# Nanobody mutations at the surface of Protein C10

The target is Protein C10 from Mollusca, possibly a single domain of it: MAAPLQHFSLQDCKNALSDVLDALKEGENFQRLEEAKISAGNDMLRTMQIVFPVATNIQMTVIERYGFPPDGEGIIRFTQAVKMYEKQDEEIQQLNHALKTLLIPSVTVVPSGPEQHNGS

The starting nanobody, numbered sequentially along its chain: QVQLQESGGGLVQAGGSLRLSCAASGTGFIANPMGWYRQAPGKQREWVAGIAITDIAGYADFVKGRFTISRDNAKNTVFLQMNSLKPEDTAVYYCNRIDPSIPEDDLPWGKGTQVTVSS

A model of the two together, with the target as the first chain:
């Protein structure tokens, strides 16, 4: 049985998501992520192939500070905690949405479109 | 080493729904993003949707919000909920990992599951 998440509070989840977002936007991490995005272009499959592994590796280093193993198991456990808290907290919903938006290429038609919902 | 088995296909009328499942058997955990692909007769296989280990999902443009991919990492299973089905969705649907280090044709493709949408 996997260890319970008893020591990862709702506030910890907010802090961790914020730290992940900050890490993705800073220094060498930002440069690597931007290079990956340029390589993937506006192609979602290539984004899954190229951008997501870069982002996941960065995320692993951040969540380790919150007690998650810096590997696939840790990311799964962290993701499960985020999904749990997201159901009951609007700020976590917004933070998780920002993370997803940062990684997914934009396909928005800019010149004439009205504003659209970006979440879901 | 990892074997993939698709299920859940069938015959439905246009506008109907189907839920596909992709079970991974064998040893090891699949940390790669997982994807659904489809191939209609006489066409090349095309990517439909993908989902990362972090649960972030992405879709081909033609999906237009009709399909939802999800994964159950404890069961090594990936799902594709298909709603508002159209005749052009008729195809054999396959799942596989998304791994750029391996040519797509060399991935361990399963038998797929047939989806047939009648008008």

All structures and binding outcomes here are computed predictions, and experiments might show something different.

## CDR2 and the target's helices

In the opening round, the parent (the best design so far) is the starting nanobody, whose CDR2 residue Gly50 grazes target Met48. Does phenylalanine in place of Gly50 bring about stronger predicted binding? No, modelled binding weakens greatly. The ring reaches target Met44, Leu45 and Met48, but binder Ile98 loses target Leu45. The ring probably crowds an already close fit.

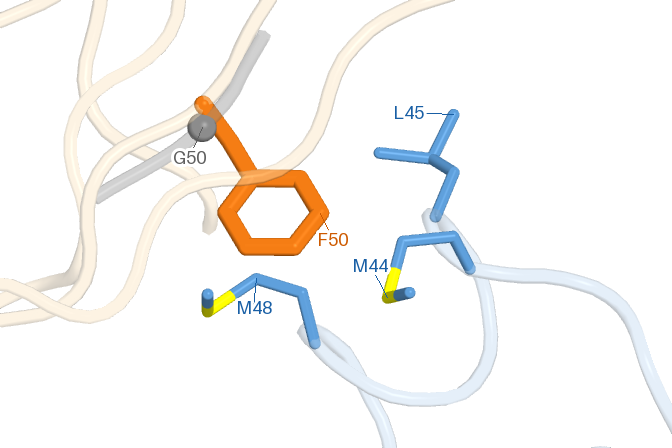
Phenylalanine (orange) in place of binder Gly50 (gray), with target Met44, Leu45 and Met48 (blue). Dashes in these pictures mark polar contacts in a single prediction; the description keeps to bonds found in a majority of the models.

Binder Asp55 rests against target Thr79 and forms a salt bridge with target Lys83. With tyrosine in its place, is affinity predicted to rise or fall? Neither, to any clear degree. Tyrosine touches both residues without the charge pair, while binder Ile53 loses target Gly72. The salt bridge seems dispensable, perhaps because the ring's packing compensates.

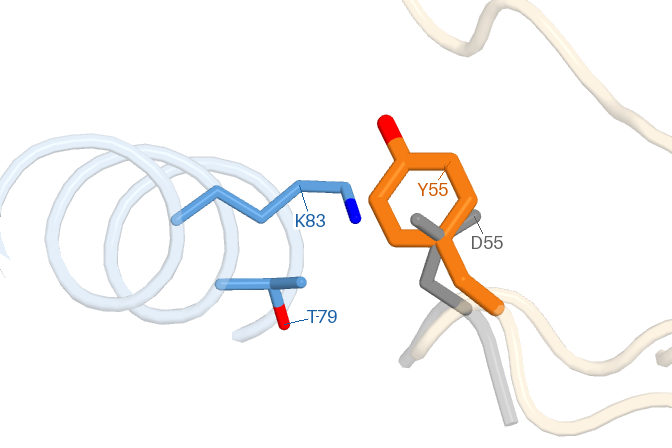
Tyrosine in place of binder Asp55, with target Thr79 and Lys83.

Is aspartate in place of binder Gly50, next to target Met48, bad news for binding? Yes, predicted binding suffers badly. No reliable bound arrangement emerges. Burying a charge among nonpolar side chains is a likely cost, though size alone may matter, given the phenylalanine result.

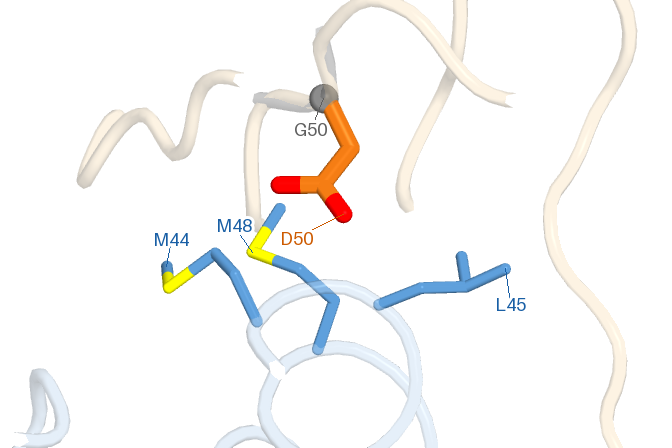
Aspartate in place of binder Gly50, laid onto the parent's pose, with target Met44, Leu45 and Met48.

One round combines leucine in place of Ala52, glutamate in place of Asp55, phenylalanine in place of Gly58 and asparagine in place of CDR3's Pro100. The old residues touch target Phe52, Thr79 and Lys83, Met44 (lightly), and Gln49, respectively. Does the combination strengthen predicted binding? No, it weakens it. Leu52 adds target Met48, Glu55 keeps the salt bridge, Asn100 keeps Gln49, and Phe58 covers target Met44, Met48, Phe52 and Ile104. Binder Ile56 loses those last two, suggesting competition for space, but no single mutation can be blamed.

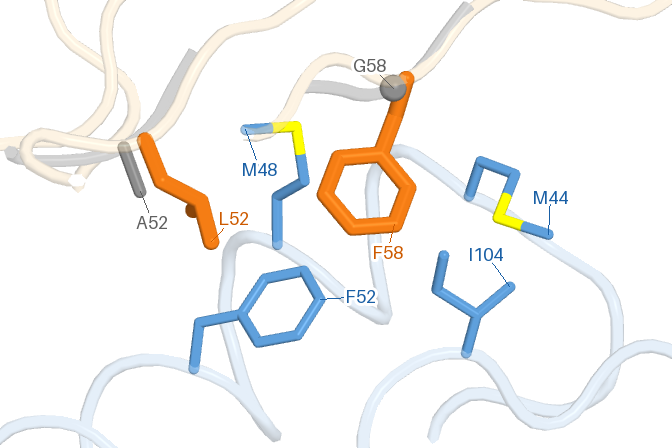
Phenylalanine in place of binder Gly58 and leucine in place of Ala52, with target Met44, Met48, Phe52 and Ile104.

## Around target Phe52 and Ile104

Binder Ile56 lies against target Phe52, Lys100 and Ile104. Would leucine in its place gain or lose affinity? It gains predicted affinity, and this variant becomes the parent. Leucine keeps all three partners and adds target Leu103. Branching farther from the backbone may let it fit this largely hydrophobic patch better.

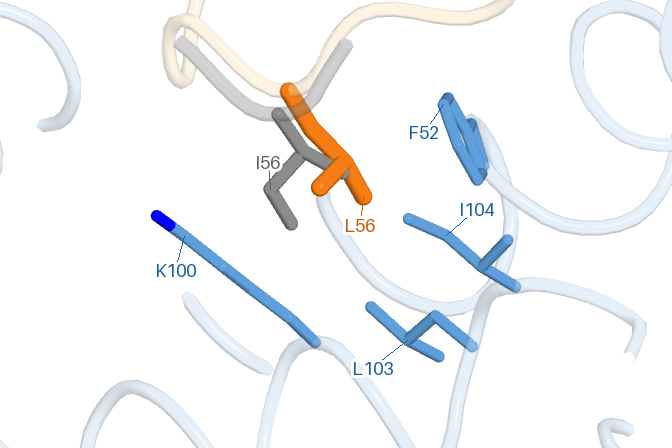
Leucine in place of binder Ile56, with target Phe52, Lys100, Leu103 and Ile104.

In CDR1, binder Pro33 just brushes target Met48. Is phenylalanine in place of Pro33 bad news? Yes, computed binding suffers. The ring settles against target Phe52 and Pro53, and binder Asp55 gains packing against target Lys83. These contacts do not explain the loss; removing proline's restraint on this version of the loop might.

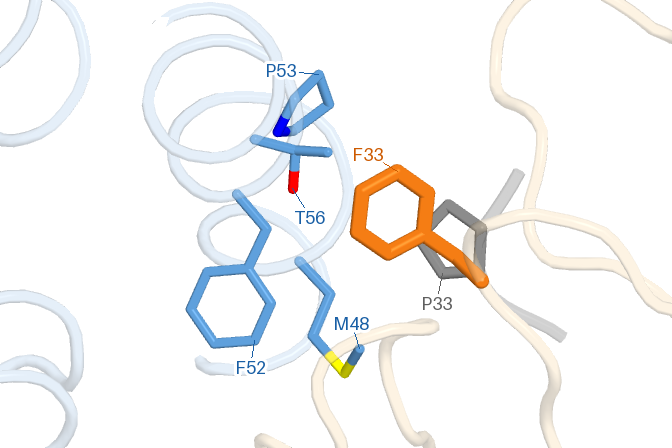
Phenylalanine in place of binder Pro33, with target Met48, Phe52, Pro53 and Thr56.

Binder Ala57 makes glancing contact with target Met44 and Ile104. Does tryptophan in its place make binding stronger? No, predicted binding is far weaker. The tryptophan meets Glu115 near the target's C-terminus, and the nanobody shifts, separating its Ile53 from target Gly72 and its Asp55 from target Thr79. So large a ring apparently does not fit the original arrangement.

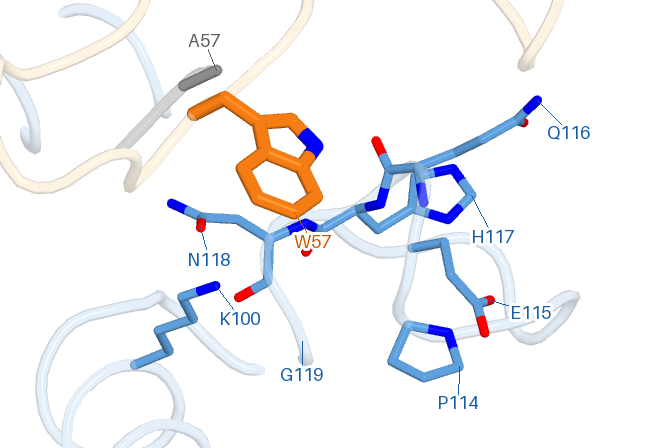
Tryptophan in place of binder Ala57, with target Lys100 and the stretch from Pro114 to Gly119.

Binder Ala52 sits against target Phe52. Does leucine in place of Ala52, now on its own, raise or lower affinity? Modelled affinity falls. Leucine adds target Met48, but binder Ile98 loses target Leu45. As at binder position 50, extra bulk may disturb neighbouring packing.

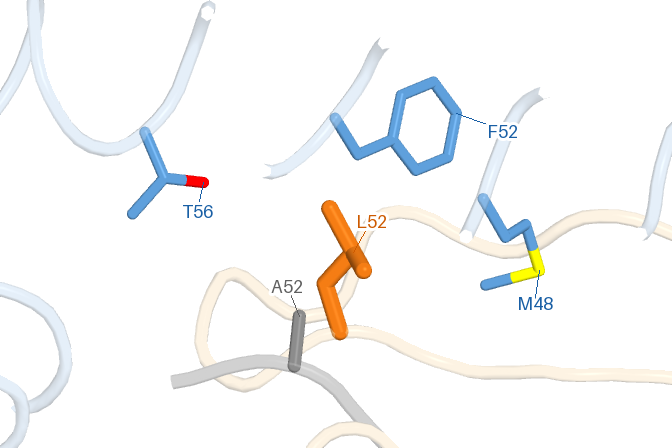
Leucine in place of binder Ala52, with target Met48, Phe52 and Thr56.

## The binder face opposite Met44 and Met48

Take alanine in place of Gly50, phenylalanine in place of Leu56, glycine in place of Ala57 and glutamate in place of Gly58. Leu56 occupies the target's Leu103 patch, while the others skim target Met44, Met48 or Ile104. Is this set bad news? Yes, predicted binding drops steeply. The complex has no dependable pose. A side chain at position 50 and a charge facing the methionines are both suspects, but neither is isolated.

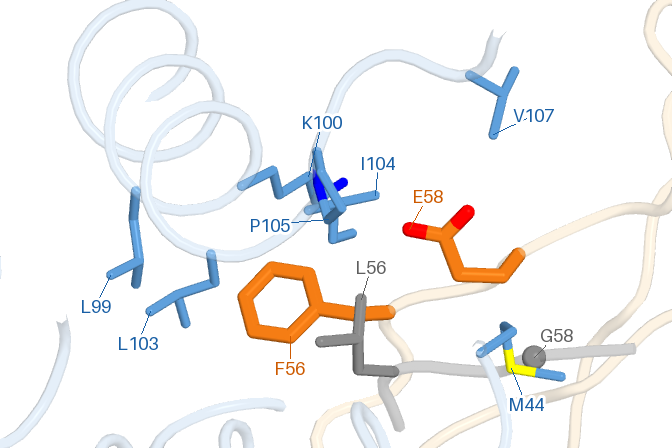
Phenylalanine in place of binder Leu56 and glutamate in place of Gly58, with target residues including Met44, Lys100, Leu103 and Ile104.

Another round puts asparagine in place of Gly50, phenylalanine in place of Leu56, aspartate in place of Gly58 and phenylalanine in place of Tyr59. Leu56 covers the same patch, the glycines lie by the target's methionines, and Tyr59 grazes target Met44. Does binding strengthen? No, it is predicted to weaken greatly. Again the placement is uncertain. Polar groups may suit this oily surface poorly, though the mutations cannot be judged separately.

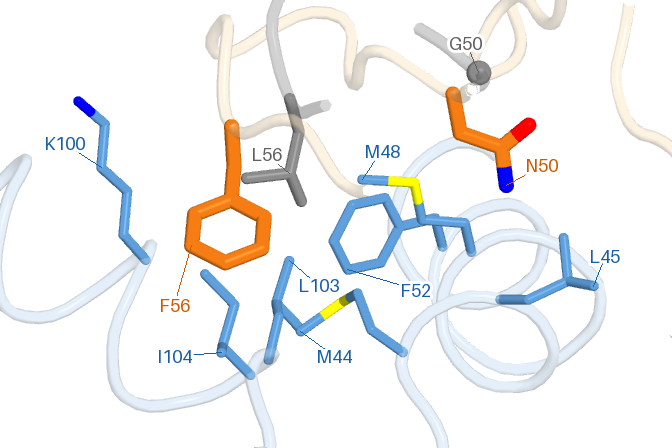
Phenylalanine in place of binder Leu56 and asparagine in place of Gly50, with target residues including Met44, Met48, Phe52 and Leu103.

What happens to affinity with leucine in place of Asn32, asparagine in place of Leu56, valine in place of Ile102 and proline in place of Glu104? Of these binder residues, only Leu56 steadily touches the target, at Phe52, Lys100, Leu103 and Ile104. Predicted affinity is lower. Asn56 retains only target Phe52 and Lys100, and the other three remain out of contact. Lost hydrophobic packing is the likeliest cause, although loop effects could contribute.

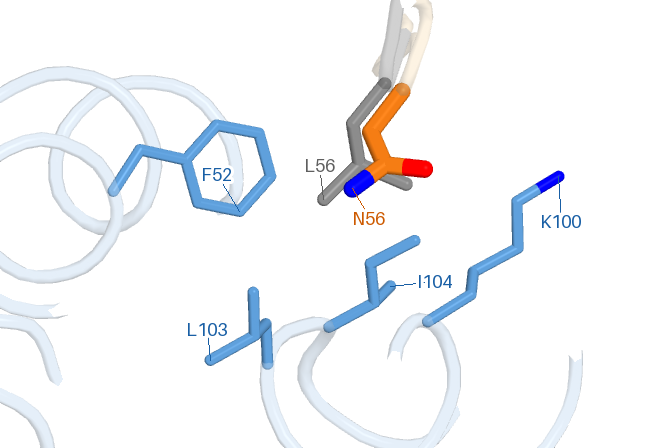
Asparagine in place of binder Leu56, with target Phe52, Lys100, Leu103 and Ile104.

Binder Tyr59 has only a faint contact with target Met44. Is histidine in its place bad news? No, the prediction is about neutral, and the parent stays. Histidine is equally peripheral, which probably explains the tolerance. Binder Phe29 picks up target Gly72 without evident benefit.

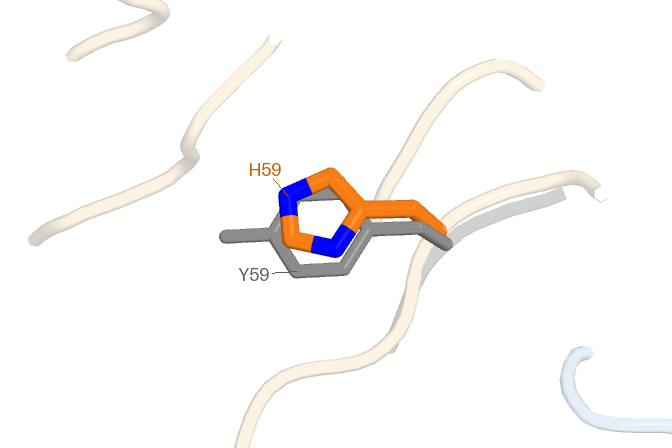
Histidine in place of binder Tyr59, with no target residue near enough to be drawn.

Binder Gly58 lightly touches target Met44 and Met48. Does leucine in its place bring stronger binding? Yes, stronger binding is predicted, making this the new parent. Leucine nestles against target Met44, Thr47, Met48 and Phe52. The nanobody shifts, its Ile53 leaving target Gly72 and its Ile98 leaving target Gln49, but filling a hydrophobic gap seems to outweigh those losses.

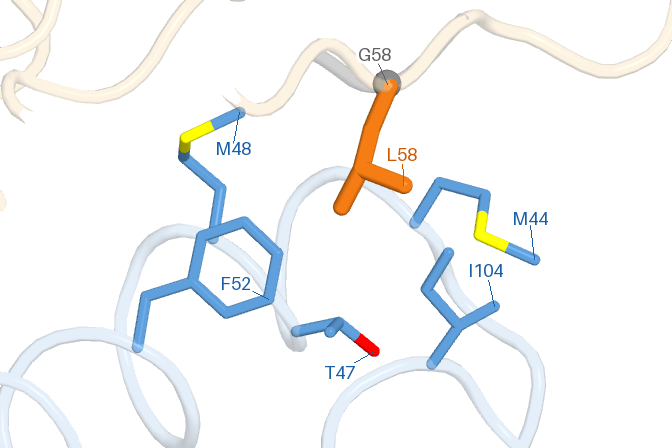
Leucine in place of binder Gly58, with target Met44, Thr47, Met48, Phe52 and Ile104.

## The binder's loops and the hydrophobic patch

Consider phenylalanine in place of both Asn32 and Pro33, glutamate in place of Pro100 and aspartate in place of Ile102. Pro33 brushes target Met48, Pro100 touches target Gln49, and the other two lack steady partners. Is affinity gained or lost? It is gained in the model, and all four mutations enter the parent. Phe32 reaches target Thr56, Met60 and Gly72, while Phe33 covers target Met48, Phe52 and Pro53. Glu100 only skims target Gln49 and Ile50, and Asp102 makes no steady contact. Binder Ile53 regains target Gly72 and binder Asn73 meets target Ile76, though Asp55 loses target Thr79. The broader aromatic surface plausibly helps, but Phe33 alone hurt an earlier parent, so the credit belongs to the set.

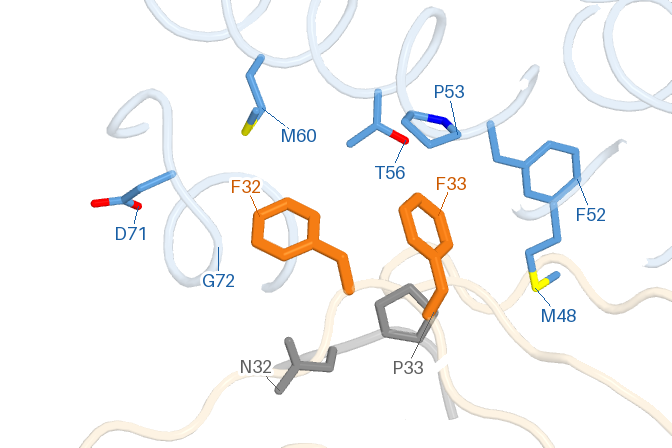
Phenylalanines in place of binder Pro33 and Asn32, with target residues including Met48, Phe52, Pro53, Thr56, Met60 and Gly72.

Binder Gly50 still sits just within reach of target Met48. Is valine in its place bad news? Yes, computed binding suffers severely. No convincing pose is found. With aromatic, charged and compact nonpolar replacements all faring badly, the site probably lacks room or needs glycine's backbone freedom.

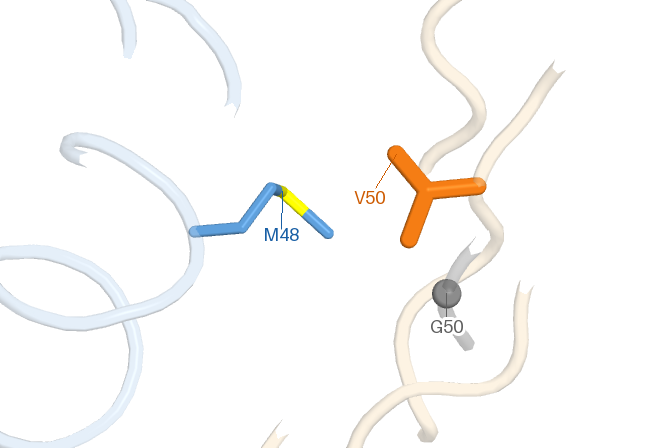
Valine in place of binder Gly50, with target Met48.

Binder Leu58 now contacts target Met44, Thr47, Met48, Phe52 and Ile104. Does phenylalanine in its place tighten binding? No, predicted binding weakens sharply. The ring keeps all of these but Thr47. That change hardly explains so large a drop; a flat, rigid ring may fit worse than branched leucine.

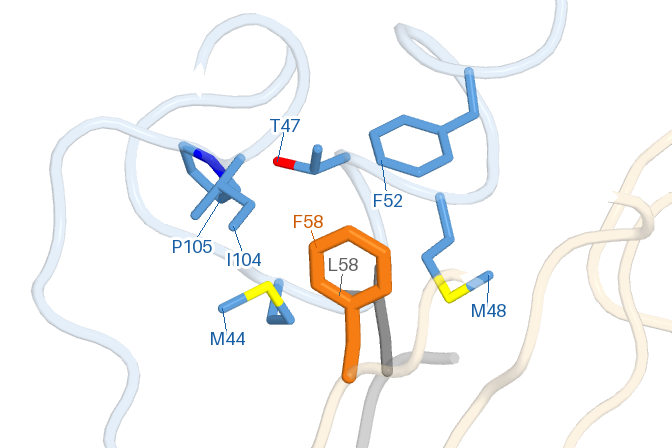
Phenylalanine in place of binder Leu58, with target Met44, Thr47, Met48, Phe52, Ile104 and Pro105.

Does affinity rise or fall with proline in place of both Phe33 and Glu100, glycine in place of Asp55 and asparagine in place of Leu56? Phe33 and Leu56 flank target Phe52, Glu100 skims target Gln49 and Ile50, and Asp55 pairs with target Lys83. Predicted affinity falls a long way. Pro33 and Gly55 have no steady partners, Asn56 keeps only target Phe52, and Pro100 rests on target Gln49. Unchanged binder Phe32 also loses its contacts, hinting that it relies on its neighbour's ring, though any of the mutations could contribute.

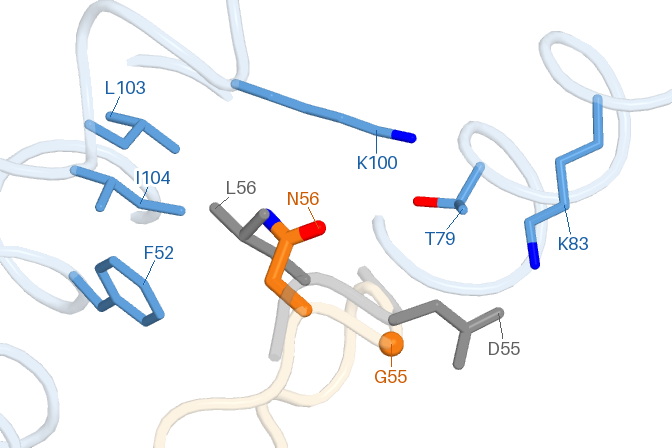
Asparagine in place of binder Leu56 and glycine in place of Asp55, with target residues including Phe52, Thr79, Lys83 and Leu103.

Binder Leu56 touches target Phe52, Lys100, Leu103 and Ile104. Is phenylalanine in its place, with no other mutation, bad news? No, predicted binding is about level, and leucine stays. The ring trades target Ile104 for Leu99, apparently an even hydrophobic exchange. It is therefore unlikely to be the main cause of the earlier losses that included it.

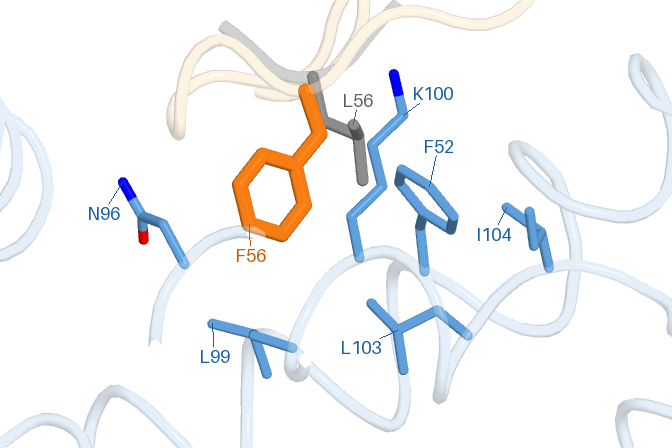
Phenylalanine in place of binder Leu56, with target residues including Phe52, Leu99, Lys100, Leu103 and Ile104.

## What the target asks of a binder

The best design carries Phe32, Phe33, Leu56, Leu58, Glu100 and Asp102. It has a confidently modelled interface and is predicted to bind far better than the start.

Its sequence: QVQLQESGGGLVQAGGSLRLSCAASGTGFIAFFMGWYRQAPGKQREWVAGIAITDLALYADFVKGRFTISRDNAKNTVFLQMNSLKPEDTAVYYCNRIDESDPEDDLPWGKGTQVTVSS

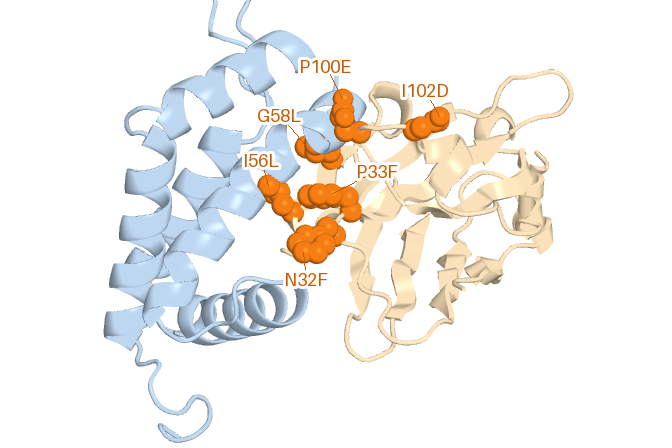
The final complex, with the target pale blue, the binder pale orange and side chains that differ from the start as orange spheres.

The predictions favor well-fitted hydrophobic coverage of target Met44, Met48 and Phe52, extending to Leu103 and Ile104. On the binder, that means leucine at 58 and leucine or phenylalanine at 56. Paired phenylalanines at 32 and 33 extend coverage toward target Pro53, Thr56 and Met60, although their predicted benefit appears only together with the CDR3 mutations. Binder Trp47, Ile53 and Ile98 supply further nonpolar contacts but were never varied. At the edges, position 55 accepts aspartate or tyrosine, and 59 accepts tyrosine or histidine.

The predictions also favor keeping binder Gly50, Ala52 and Ala57 small, and avoiding phenylalanine at 58. Polar residues at 56 and 58 look unpromising, though they were tried only in combinations. Added contacts alone are a poor guide, since several larger side chains touch more of the target yet lower predicted affinity.